The target is Antitoxin, possibly just one domain of it, with this sequence: MEFVMSRIHLDQDIQPLSEFRAGVASFIKQINETRRPLVITQRGKGVAVVLDVAEYEAMQEKIELLEEMRTAEAQLAAGLGISNEDARSQVLGRIIK

The starting antibody Fv, numbered sequentially along each chain, is: VH: EVQLQQSGPVLVKPGASVKISCKASGYDFTDDNMHWVRQSNGKSLEWIGRINPEYGGTSYKHNFKDKASLTVDKSSSTAYMELHSLTSEDSAVYYCARKALDYWGQGTTLTVSS VL: QAVVTQESALTTSPGETVTLTCRSSTGEPAEDLDFNWVQEKPDHLFTGLIAGTTERFPGVPARFSGSLIGDKAALTITGAQTEDEAIYFCALVIGGDYVFGGGTKLTVL

Modelled complex:
Amino acid sequence: MEFVMSRIHLDQDIQPLSEFRAGVASFIKQINETRRPLVITQRGKGVAVVLDVAEYEAMQEKIELLEEMRTAEAQLAAGLGISNEDARSQVLGRIIK
Amino acid sequence: EVQLQQSGPVLVKPGASVKISCKASGYDFTDDNMHWVRQSNGKSLEWIGRINPEYGGTSYKHNFKDKASLTVDKSSSTAYMELHSLTSEDSAVYYCARKALDYWGQGTTLTVSS
Amino acid sequence: QAVVTQESALTTSPGETVTLTCRSSTGEPAEDLDFNWVQEKPDHLFTGLIAGTTERFPGVPARFSGSLIGDKAALTITGAQTEDEAIYFCALVIGGDYVFGGGTKLTVL
Repeated sequence: MEFVMSRIHLDQDIQPLSEFRAGVASFIKQINETRRPLVITQRGKGVAVVLDVAEYEAMQEKIELLEEMRTAEAQLAAGLGISNEDARSQVLGRIIK
Repeated sequence: EVQLQQSGPVLVKPGASVKISCKASGYDFTDDNMHWVRQSNGKSLEWIGRINPEYGGTSYKHNFKDKASLTVDKSSSTAYMELHSLTSEDSAVYYCARKALDYWGQGTTLTVSS
Repeated sequence: QAVVTQESALTTSPGETVTLTCRSSTGEPAEDLDFNWVQEKPDHLFTGLIAGTTERFPGVPARFSGSLIGDKAALTITGAQTEDEAIYFCALVIGGDYVFGGGTKLTVL
């Protein structure tokens, strides 16, 4: 299984707060159109990340699925006396089908 | 007090390259973008590009992509714009401006004459 | 490709309220765009006034305000002063990039 995430582009996706404030509308459009995160900096330091709402929701759904898989692996391992690696393989086999 | 001090006026022949400097003081140079703008014939302004001094990211207006190169020297708090393959149509006053264009340099007059 | 259009010149008197306007050719509603305002005084003295359509930079006199009027961005000077005689440029902001208008020469008589 391969996770593919949009990478930030240094030329466009790292912006000081002052620049973000001046161009909020267009930066929001950029985030929604490209689906890439925008990093906001203050005093040269990253202080916030702005995400497209659908990308945020998709990340949360993936996290919830992975947490459910980890719980199922642990329960299977406890009931069958098998390793967590073996339980993970069995859980993934049932979900991926 | 924020100040942007630019290098002095330049007279060159067509085909030359020049490098204009913009020394910043009164704020932390790496906190904000530096923009470059030119004014031709004392009238219209054209945005040339910007650079993020901390992370090195640049953006250029399409027609300046092969004309201008933006760099910085963090240790001296100085931004640079190099202009290539100059023609008489590049004669203008060139400005640096920080942030969202709140403070501007005094301008550098470039004259390209044969 | 965007074109930003401003009045070429306006005349006002000290104490009067004057409004300069700025329109983009993008076809998008002005409320979905961001505009900057910059002042040029004699001898190439440039100063930022407004960013994000409405936000004054620190130190800019309160008589300057940015707003939207219909499909345009507007710079309003409430109680114009003789030192406000200048050229005023509007800029459309696109992802940290700028497109300037032609500038409005304001004369205060």

All structures and effects described here are computed rather than measured, and each outcome reflects how a model rates the predicted interface.

## Mutant 1: VH Asp32

What follows from changing VH Asp32 to Trp, when this CDR-H1 aspartate hydrogen-bonds to target Ser18? Predicted binding is greatly reduced, and the model cannot settle on a placement for the antibody. A bulky indole probably does not fit where a short polar side chain met the target's helix. The starting design remains the current lead.

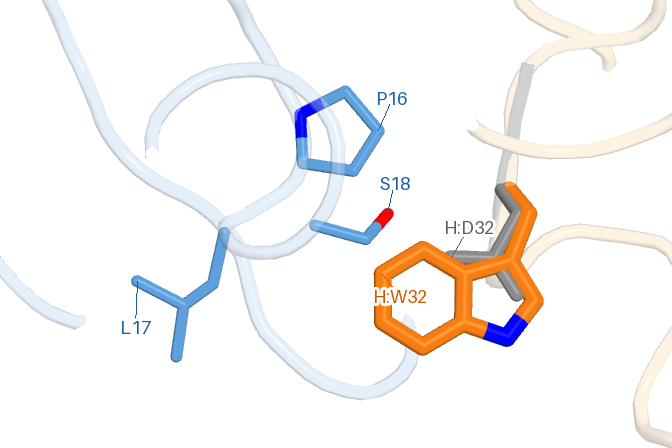
VH Asp32 to Trp is overlaid on the earlier design's pose near target Pro16, Leu17 and Ser18, with the old side chain gray, the new one orange and the target blue. Only one of the repeated predictions is pictured each time, with dashes for its possible hydrogen bonds; a bond that most other predictions lack is treated as absent in the text.

## Mutant 2: VL Asp34 and Tyr98

How does the design respond to VL Asp34 to Leu together with VL Tyr98 to Asn? Asp34, in CDR-L1, lies against target Ala22, Gly23 and Ala25 and hydrogen-bonds to the backbone of Val24 and Ala25. Tyr98, in CDR-L3, hydrogen-bonds to target Glu19.

The modelled interface deteriorates sharply, leaving no reliable pose, and both substitutions are dropped. Leucine's side chain cannot form hydrogen bonds, and asparagine lacks tyrosine's ring and reach. Either could be responsible.

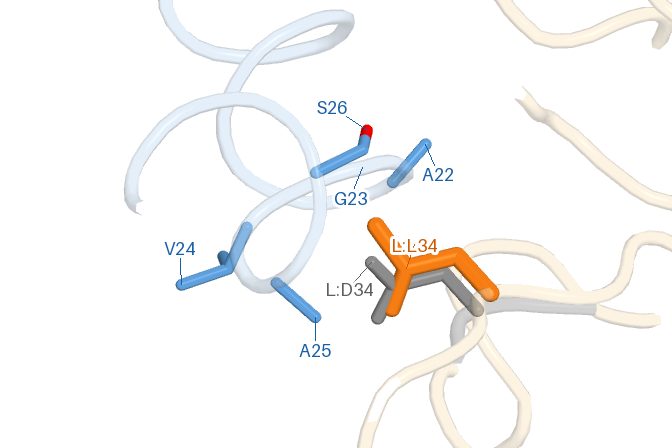
VL Asp34 to Leu is overlaid on the earlier design's pose beside target Ala22 through Ser26.

## Mutant 3: VL Ala51

What does VL Ala51 to Met do at a framework position that rests against target Ala22? Predicted affinity increases, and this mutant becomes the current lead. Met51 contacts both Ala22 and Arg21 of the target, and VL Glu55 gains a salt bridge with Arg21. The longer, flexible side chain likely covers nonpolar helix surface that alanine could not reach.

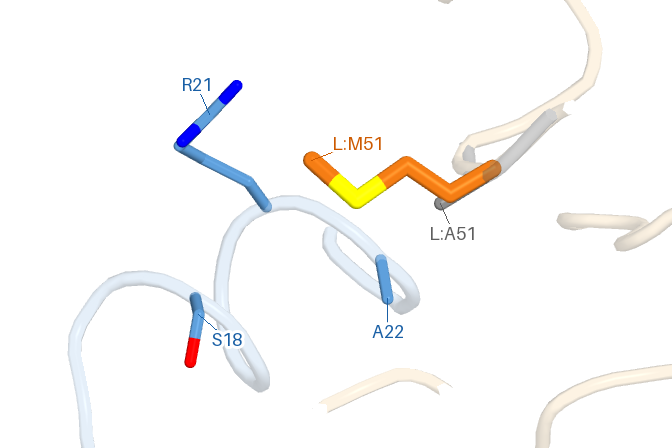
VL Ala51 to Met is shown with target Ser18, Arg21 and Ala22.

## Mutant 4: VL Asn36

VL Asn36, in CDR-L1, only grazes target Ala22, so what is the effect of Asn36 to Ser? Predicted binding is essentially unchanged. The shorter serine makes no lasting contact with the target, which suggests that the original one contributes little. The current lead keeps Asn36.

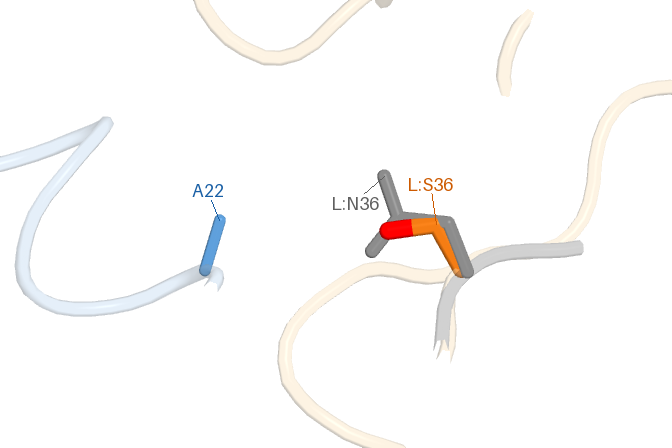
VL Asn36 to Ser is shown with target Ala22.

## Mutant 5: VL Asp32

How does VL Asp32 to Tyr fare, given that this CDR-L1 aspartate just brushes target Ala25? The modelled interface holds about steady. Tyrosine makes the same faint contact, so its ring seems to sit at the rim, where extra bulk finds little to rest on. The substitution is not kept.

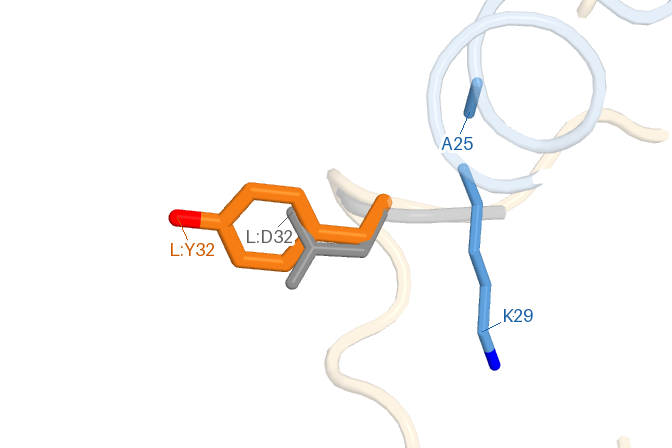
VL Asp32 to Tyr is shown with target Ala25 and Lys29.

## Mutant 6: VL Glu28

What happens with VL Glu28 to Ala, where the CDR-L1 glutamate forms a salt bridge with target Lys29? There is no real change in predicted affinity, although alanine has no consistent contact with the target. Exposed salt bridges often add little because water solvates the separated charges well, and that may apply here. Glu28 stays in the current lead.

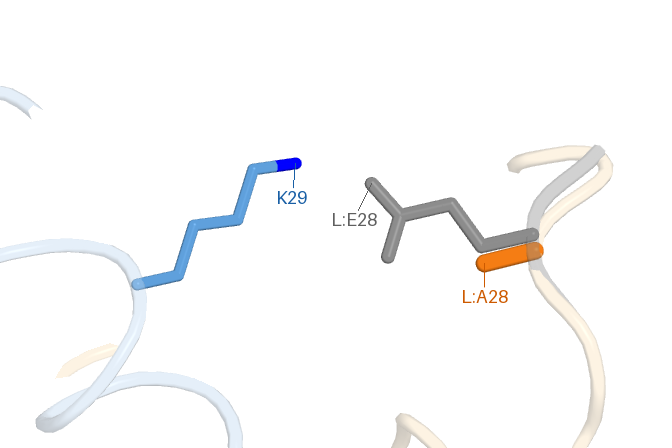
VL Glu28 to Ala is shown with target Lys29.

## Mutant 7: VH Glu54

VH Glu54, in CDR-H2, makes a glancing contact with Gly44 in a target loop. What comes of Glu54 to Tyr? Predicted binding is reduced, and the substitution is set aside. Tyrosine actually lies more fully against Gly44, so the contacts do not explain the decline. One possibility is that the lost negative charge complemented nearby target Arg43 and Lys45.

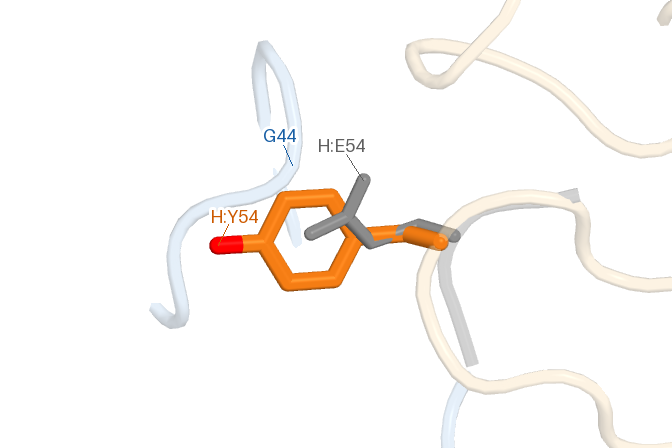
VH Glu54 to Tyr is shown with target Gly44.

## Mutant 8: VL Tyr98

What is the result of VL Tyr98 to Phe, which removes the hydroxyl that hydrogen-bonds to target Glu19? Predicted binding stays about the same, and the current lead retains tyrosine.

Phe98 has no persistent target contact, and the arrangement around Glu19 shifts. VH Asn33 now rests against it instead of hydrogen-bonding, while the backbone of VH Ala100 gains a hydrogen bond to it. The hydroxyl appears dispensable, perhaps because Glu19 has other partners.

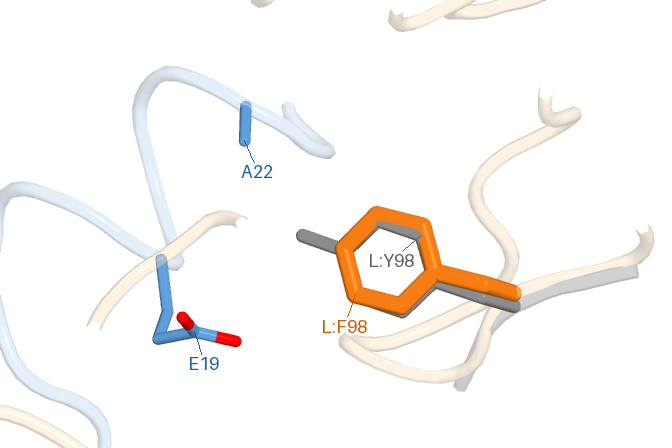
VL Tyr98 to Phe is shown with target Glu19 and Ala22.

## Mutant 9: VH Asn33

In CDR-H1, VH Asn33 hydrogen-bonds to target Gln15 and Glu19 and sits against Pro16. Where does Asn33 to Gly take the design? Predicted affinity decreases, so asparagine stays.

Glycine only skims Pro16 and Glu19. The hydrogen bonds from VH Thr58 to target Asp11 and from VL Tyr98 to Glu19 also disappear. Asn33 probably helps hold the target in position for contacts in both chains.

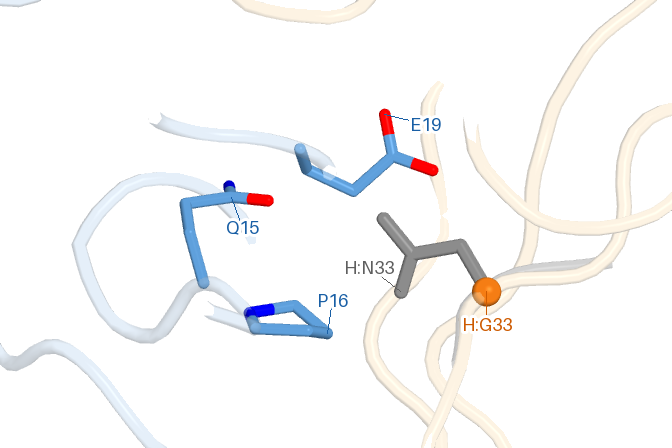
VH Asn33 to Gly is shown with target Gln15, Pro16 and Glu19.

## Mutant 10: VH Lys99 and VL Gly96

What do VH Lys99 to Arg and VL Gly96 to Glu do together? Lys99, in CDR-H3, leans on target Ser18, while Gly96, in CDR-L3, lightly touches target Glu19 and Phe27.

The modelled interface deteriorates, and neither substitution is kept. Arg99 adds a hydrogen bond to Ser18, and Glu96 hydrogen-bonds to target Gln15 and contacts Phe27, but VL Val93 loses its contact with target Gly23. The larger side chains may push the helix away, or Glu96 may repel Glu19. Their effects cannot be separated.

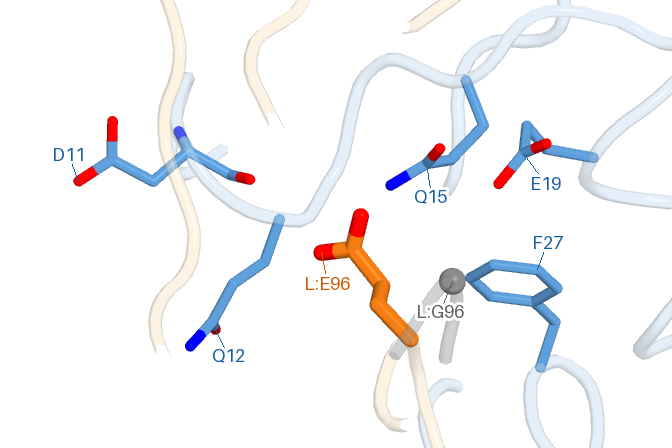
VL Gly96 to Glu is shown with target Asp11, Gln12, Gln15, Glu19 and Phe27.

## Mutant 11: VL Glu55

How does VL Glu55 to Asp affect a design in which this CDR-L2 glutamate forms a salt bridge with target Arg21? Predicted binding is effectively unchanged, and Glu55 is retained. The shorter aspartate hardly reaches Arg21. This suggests that the gain from VL Met51 owes more to its own packing than to the salt bridge that came with it.

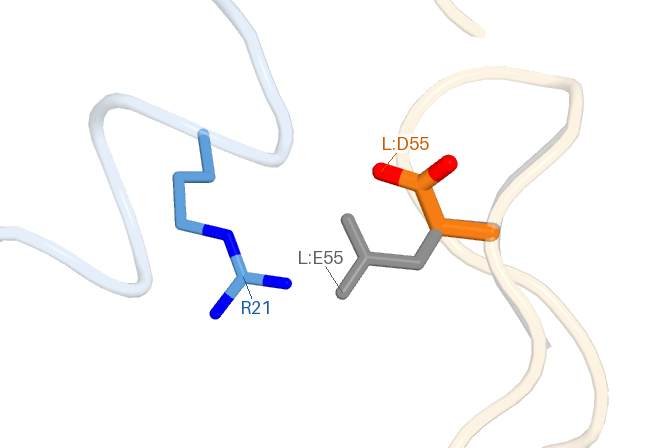
VL Glu55 to Asp is shown with target Arg21.

## Mutant 12: VH Thr58

VH Thr58, in CDR-H2, hydrogen-bonds through its backbone to target Asp11. What does Thr58 to Ser bring? Predicted affinity remains level. Serine keeps only a faint contact with Asp11, so neither that bond nor threonine's methyl group seems essential. The current lead is unaltered.

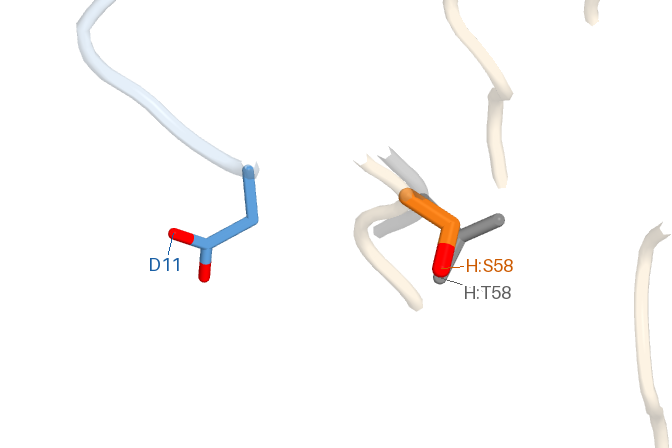
VH Thr58 to Ser is shown with target Asp11.

## Mutant 13: VH Gly56 and VL Asp34

What is the combined effect of VH Gly56 to Leu and VL Asp34 to Asn? Gly56, in CDR-H2, has no regular target contact. Asp34 lies against target Ala22, Gly23 and Ala25 and hydrogen-bonds to the backbone of Val24 and Ala25.

The modelled interface improves, and both substitutions enter the current lead. Leu56 also stays clear of the target. Asn34 keeps the bonds to the target backbone and the packing against Ala22 and Gly23, though not against Ala25. A neutral amide may be easier to bury than a carboxylate, but Leu56 could act through its loop's shape, so neither can take the credit alone.

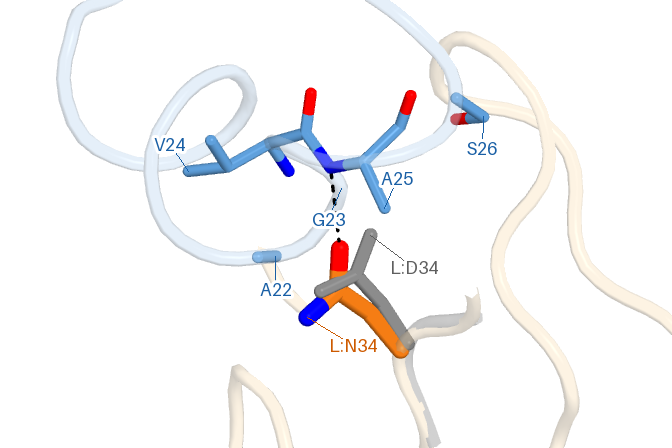
VL Asp34 to Asn is shown with target Ala22 through Ser26.

## Mutant 14: VH Asp102

VH Asp102, in CDR-H3, makes no sustained contact with the target. How does Asp102 to Ala turn out? Predicted binding is improved, making this mutant the current lead.

Ala102 does not engage the target either, but contacts shift elsewhere. VH Thr30 gains a backbone-to-backbone hydrogen bond with target Gly44, and VH Asp31 bonds to the backbone of target Arg43. VH Asn33 trades its hydrogen bond to target Glu19 for packing, VH Asp32 loses its bond to target Ser18, and VH Tyr55 leaves target Thr41. The effect is presumably indirect, perhaps through a small change in how the antibody sits.

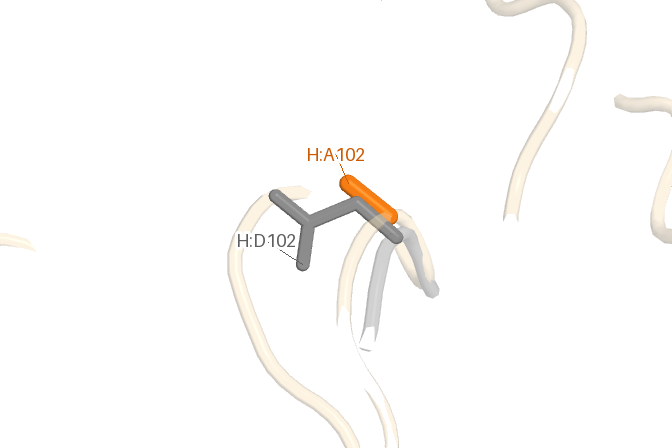
VH Asp102 to Ala is shown with no target residue close enough to be drawn.

## Mutant 15: VL Tyr98

What happens with VL Tyr98 to Trp, where tyrosine still hydrogen-bonds to target Glu19? Predicted affinity decreases steeply, and the substitution is discarded.

Trp98 lies against target Ala22 instead, while VH Thr30, Asp31 and Glu54 lose interactions with the target's Arg43–Gly44 loop. Since phenylalanine is tolerated here, the lost hydroxyl is an unlikely cause. More probably, the larger ring displaces the target.

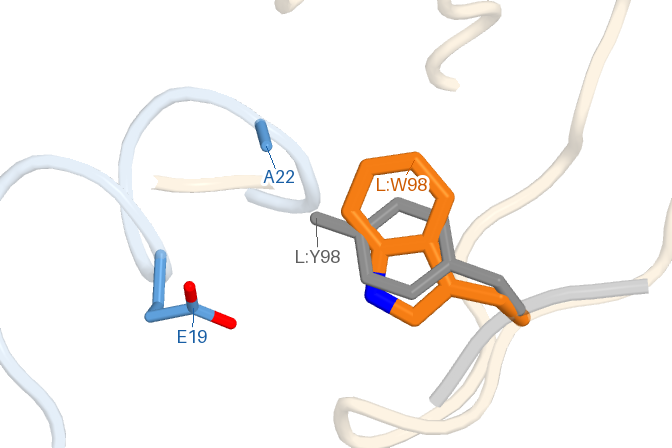
VL Tyr98 to Trp is shown with target Glu19 and Ala22.

## Mutant 16: VH Tyr55 and VL Gly96

How do VH Tyr55 to Ile and VL Gly96 to Leu fare as a pair? Tyr55, in CDR-H2, rests on target Ile14 and Gly44 and hydrogen-bonds to the Gly44 backbone. Gly96 brushes target Glu19 and Phe27.

Predicted binding is much reduced, and the current lead stands. Ile55 contacts target Leu10 and Ile14 but not Gly44, and Leu96 presses against target Gln15, Glu19 and Phe27. VH Thr30, Asp31 and Glu54 again lose interactions with the Arg43–Gly44 loop. Loss of the tyrosine anchor, crowding at position 96, or both could be responsible.

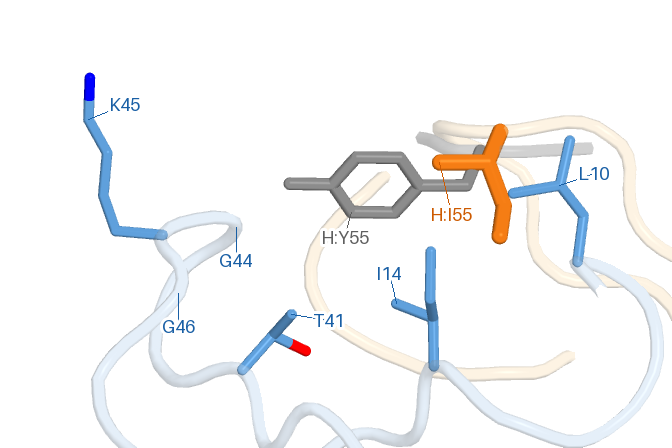
VH Tyr55 to Ile is shown with target Leu10, Ile14, Thr41, Gly44, Lys45 and Gly46.

## Mutant 17: VH Thr30

In CDR-H1, VH Thr30 hydrogen-bonds to the backbone of target Arg43 and pairs backbone to backbone with Gly44. What does Thr30 to Ser change? The modelled interface is about as good as before. Serine loses the Arg43 bond but keeps the Gly44 pairing, which needs no particular side chain and may be the more useful link. Threonine is retained.

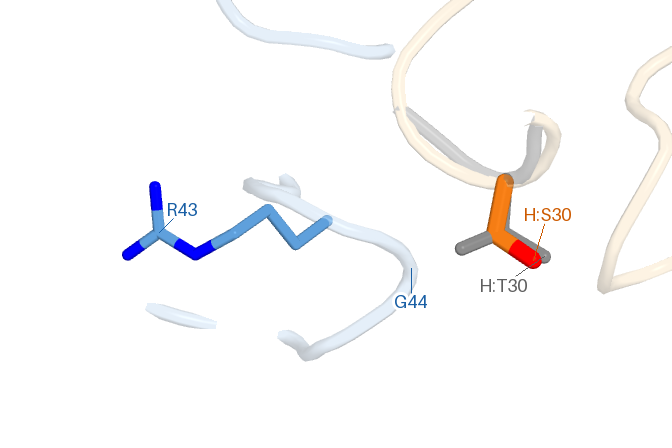
VH Thr30 to Ser is shown with target Arg43 and Gly44.

## What the predictions favor

The best design overall is mutant 14, carrying VH Gly56 to Leu, VH Asp102 to Ala, VL Asp34 to Asn and VL Ala51 to Met. Its predicted binding is greatly improved over the start, and the interface is modelled with moderate confidence.

Its sequence is: VH: EVQLQQSGPVLVKPGASVKISCKASGYDFTDDNMHWVRQSNGKSLEWIGRINPEYLGTSYKHNFKDKASLTVDKSSSTAYMELHSLTSEDSAVYYCARKALAYWGQGTTLTVSS VL: QAVVTQESALTTSPGETVTLTCRSSTGEPAEDLNFNWVQEKPDHLFTGLIMGTTERFPGVPARFSGSLIGDKAALTITGAQTEDEAIYFCALVIGGDYVFGGGTKLTVL

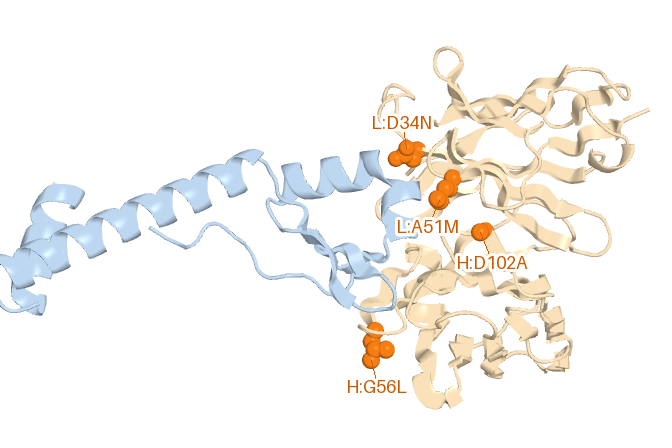
The final complex is shown with the target pale blue, the binder pale orange and the side chains that differ from the start as orange spheres.

Along the target's helix, the predictions favor a flexible nonpolar side chain at VL 51 to cover Arg21 and Ala22, and a compact polar one at VL 34 to meet the Val24 and Ala25 backbone. VL Asn34 is supported only in combination with VH Leu56. Around target Gln15, Pro16 and Glu19, they favor asparagine over glycine at VH 33, and a ring the size of tyrosine or phenylalanine at VL 98.

The target's Arg43–Gly44 loop is held largely through its backbone, by VH Thr30, Asp31 and Tyr55, with Tyr55 also covering target Ile14. Off the contact surface, alanine is preferred to aspartate at VH 102. The salt bridges to target Arg21 and Lys29 each appear optional.

The predictions disfavor tryptophan at VH 32 or VL 98 and tyrosine at VH 54. Glycine is the cautious choice at VL 96, although its replacements appear only in double mutants. Extra contacts alone are a poor guide, since several larger side chains touch more of the target while predicted binding falls.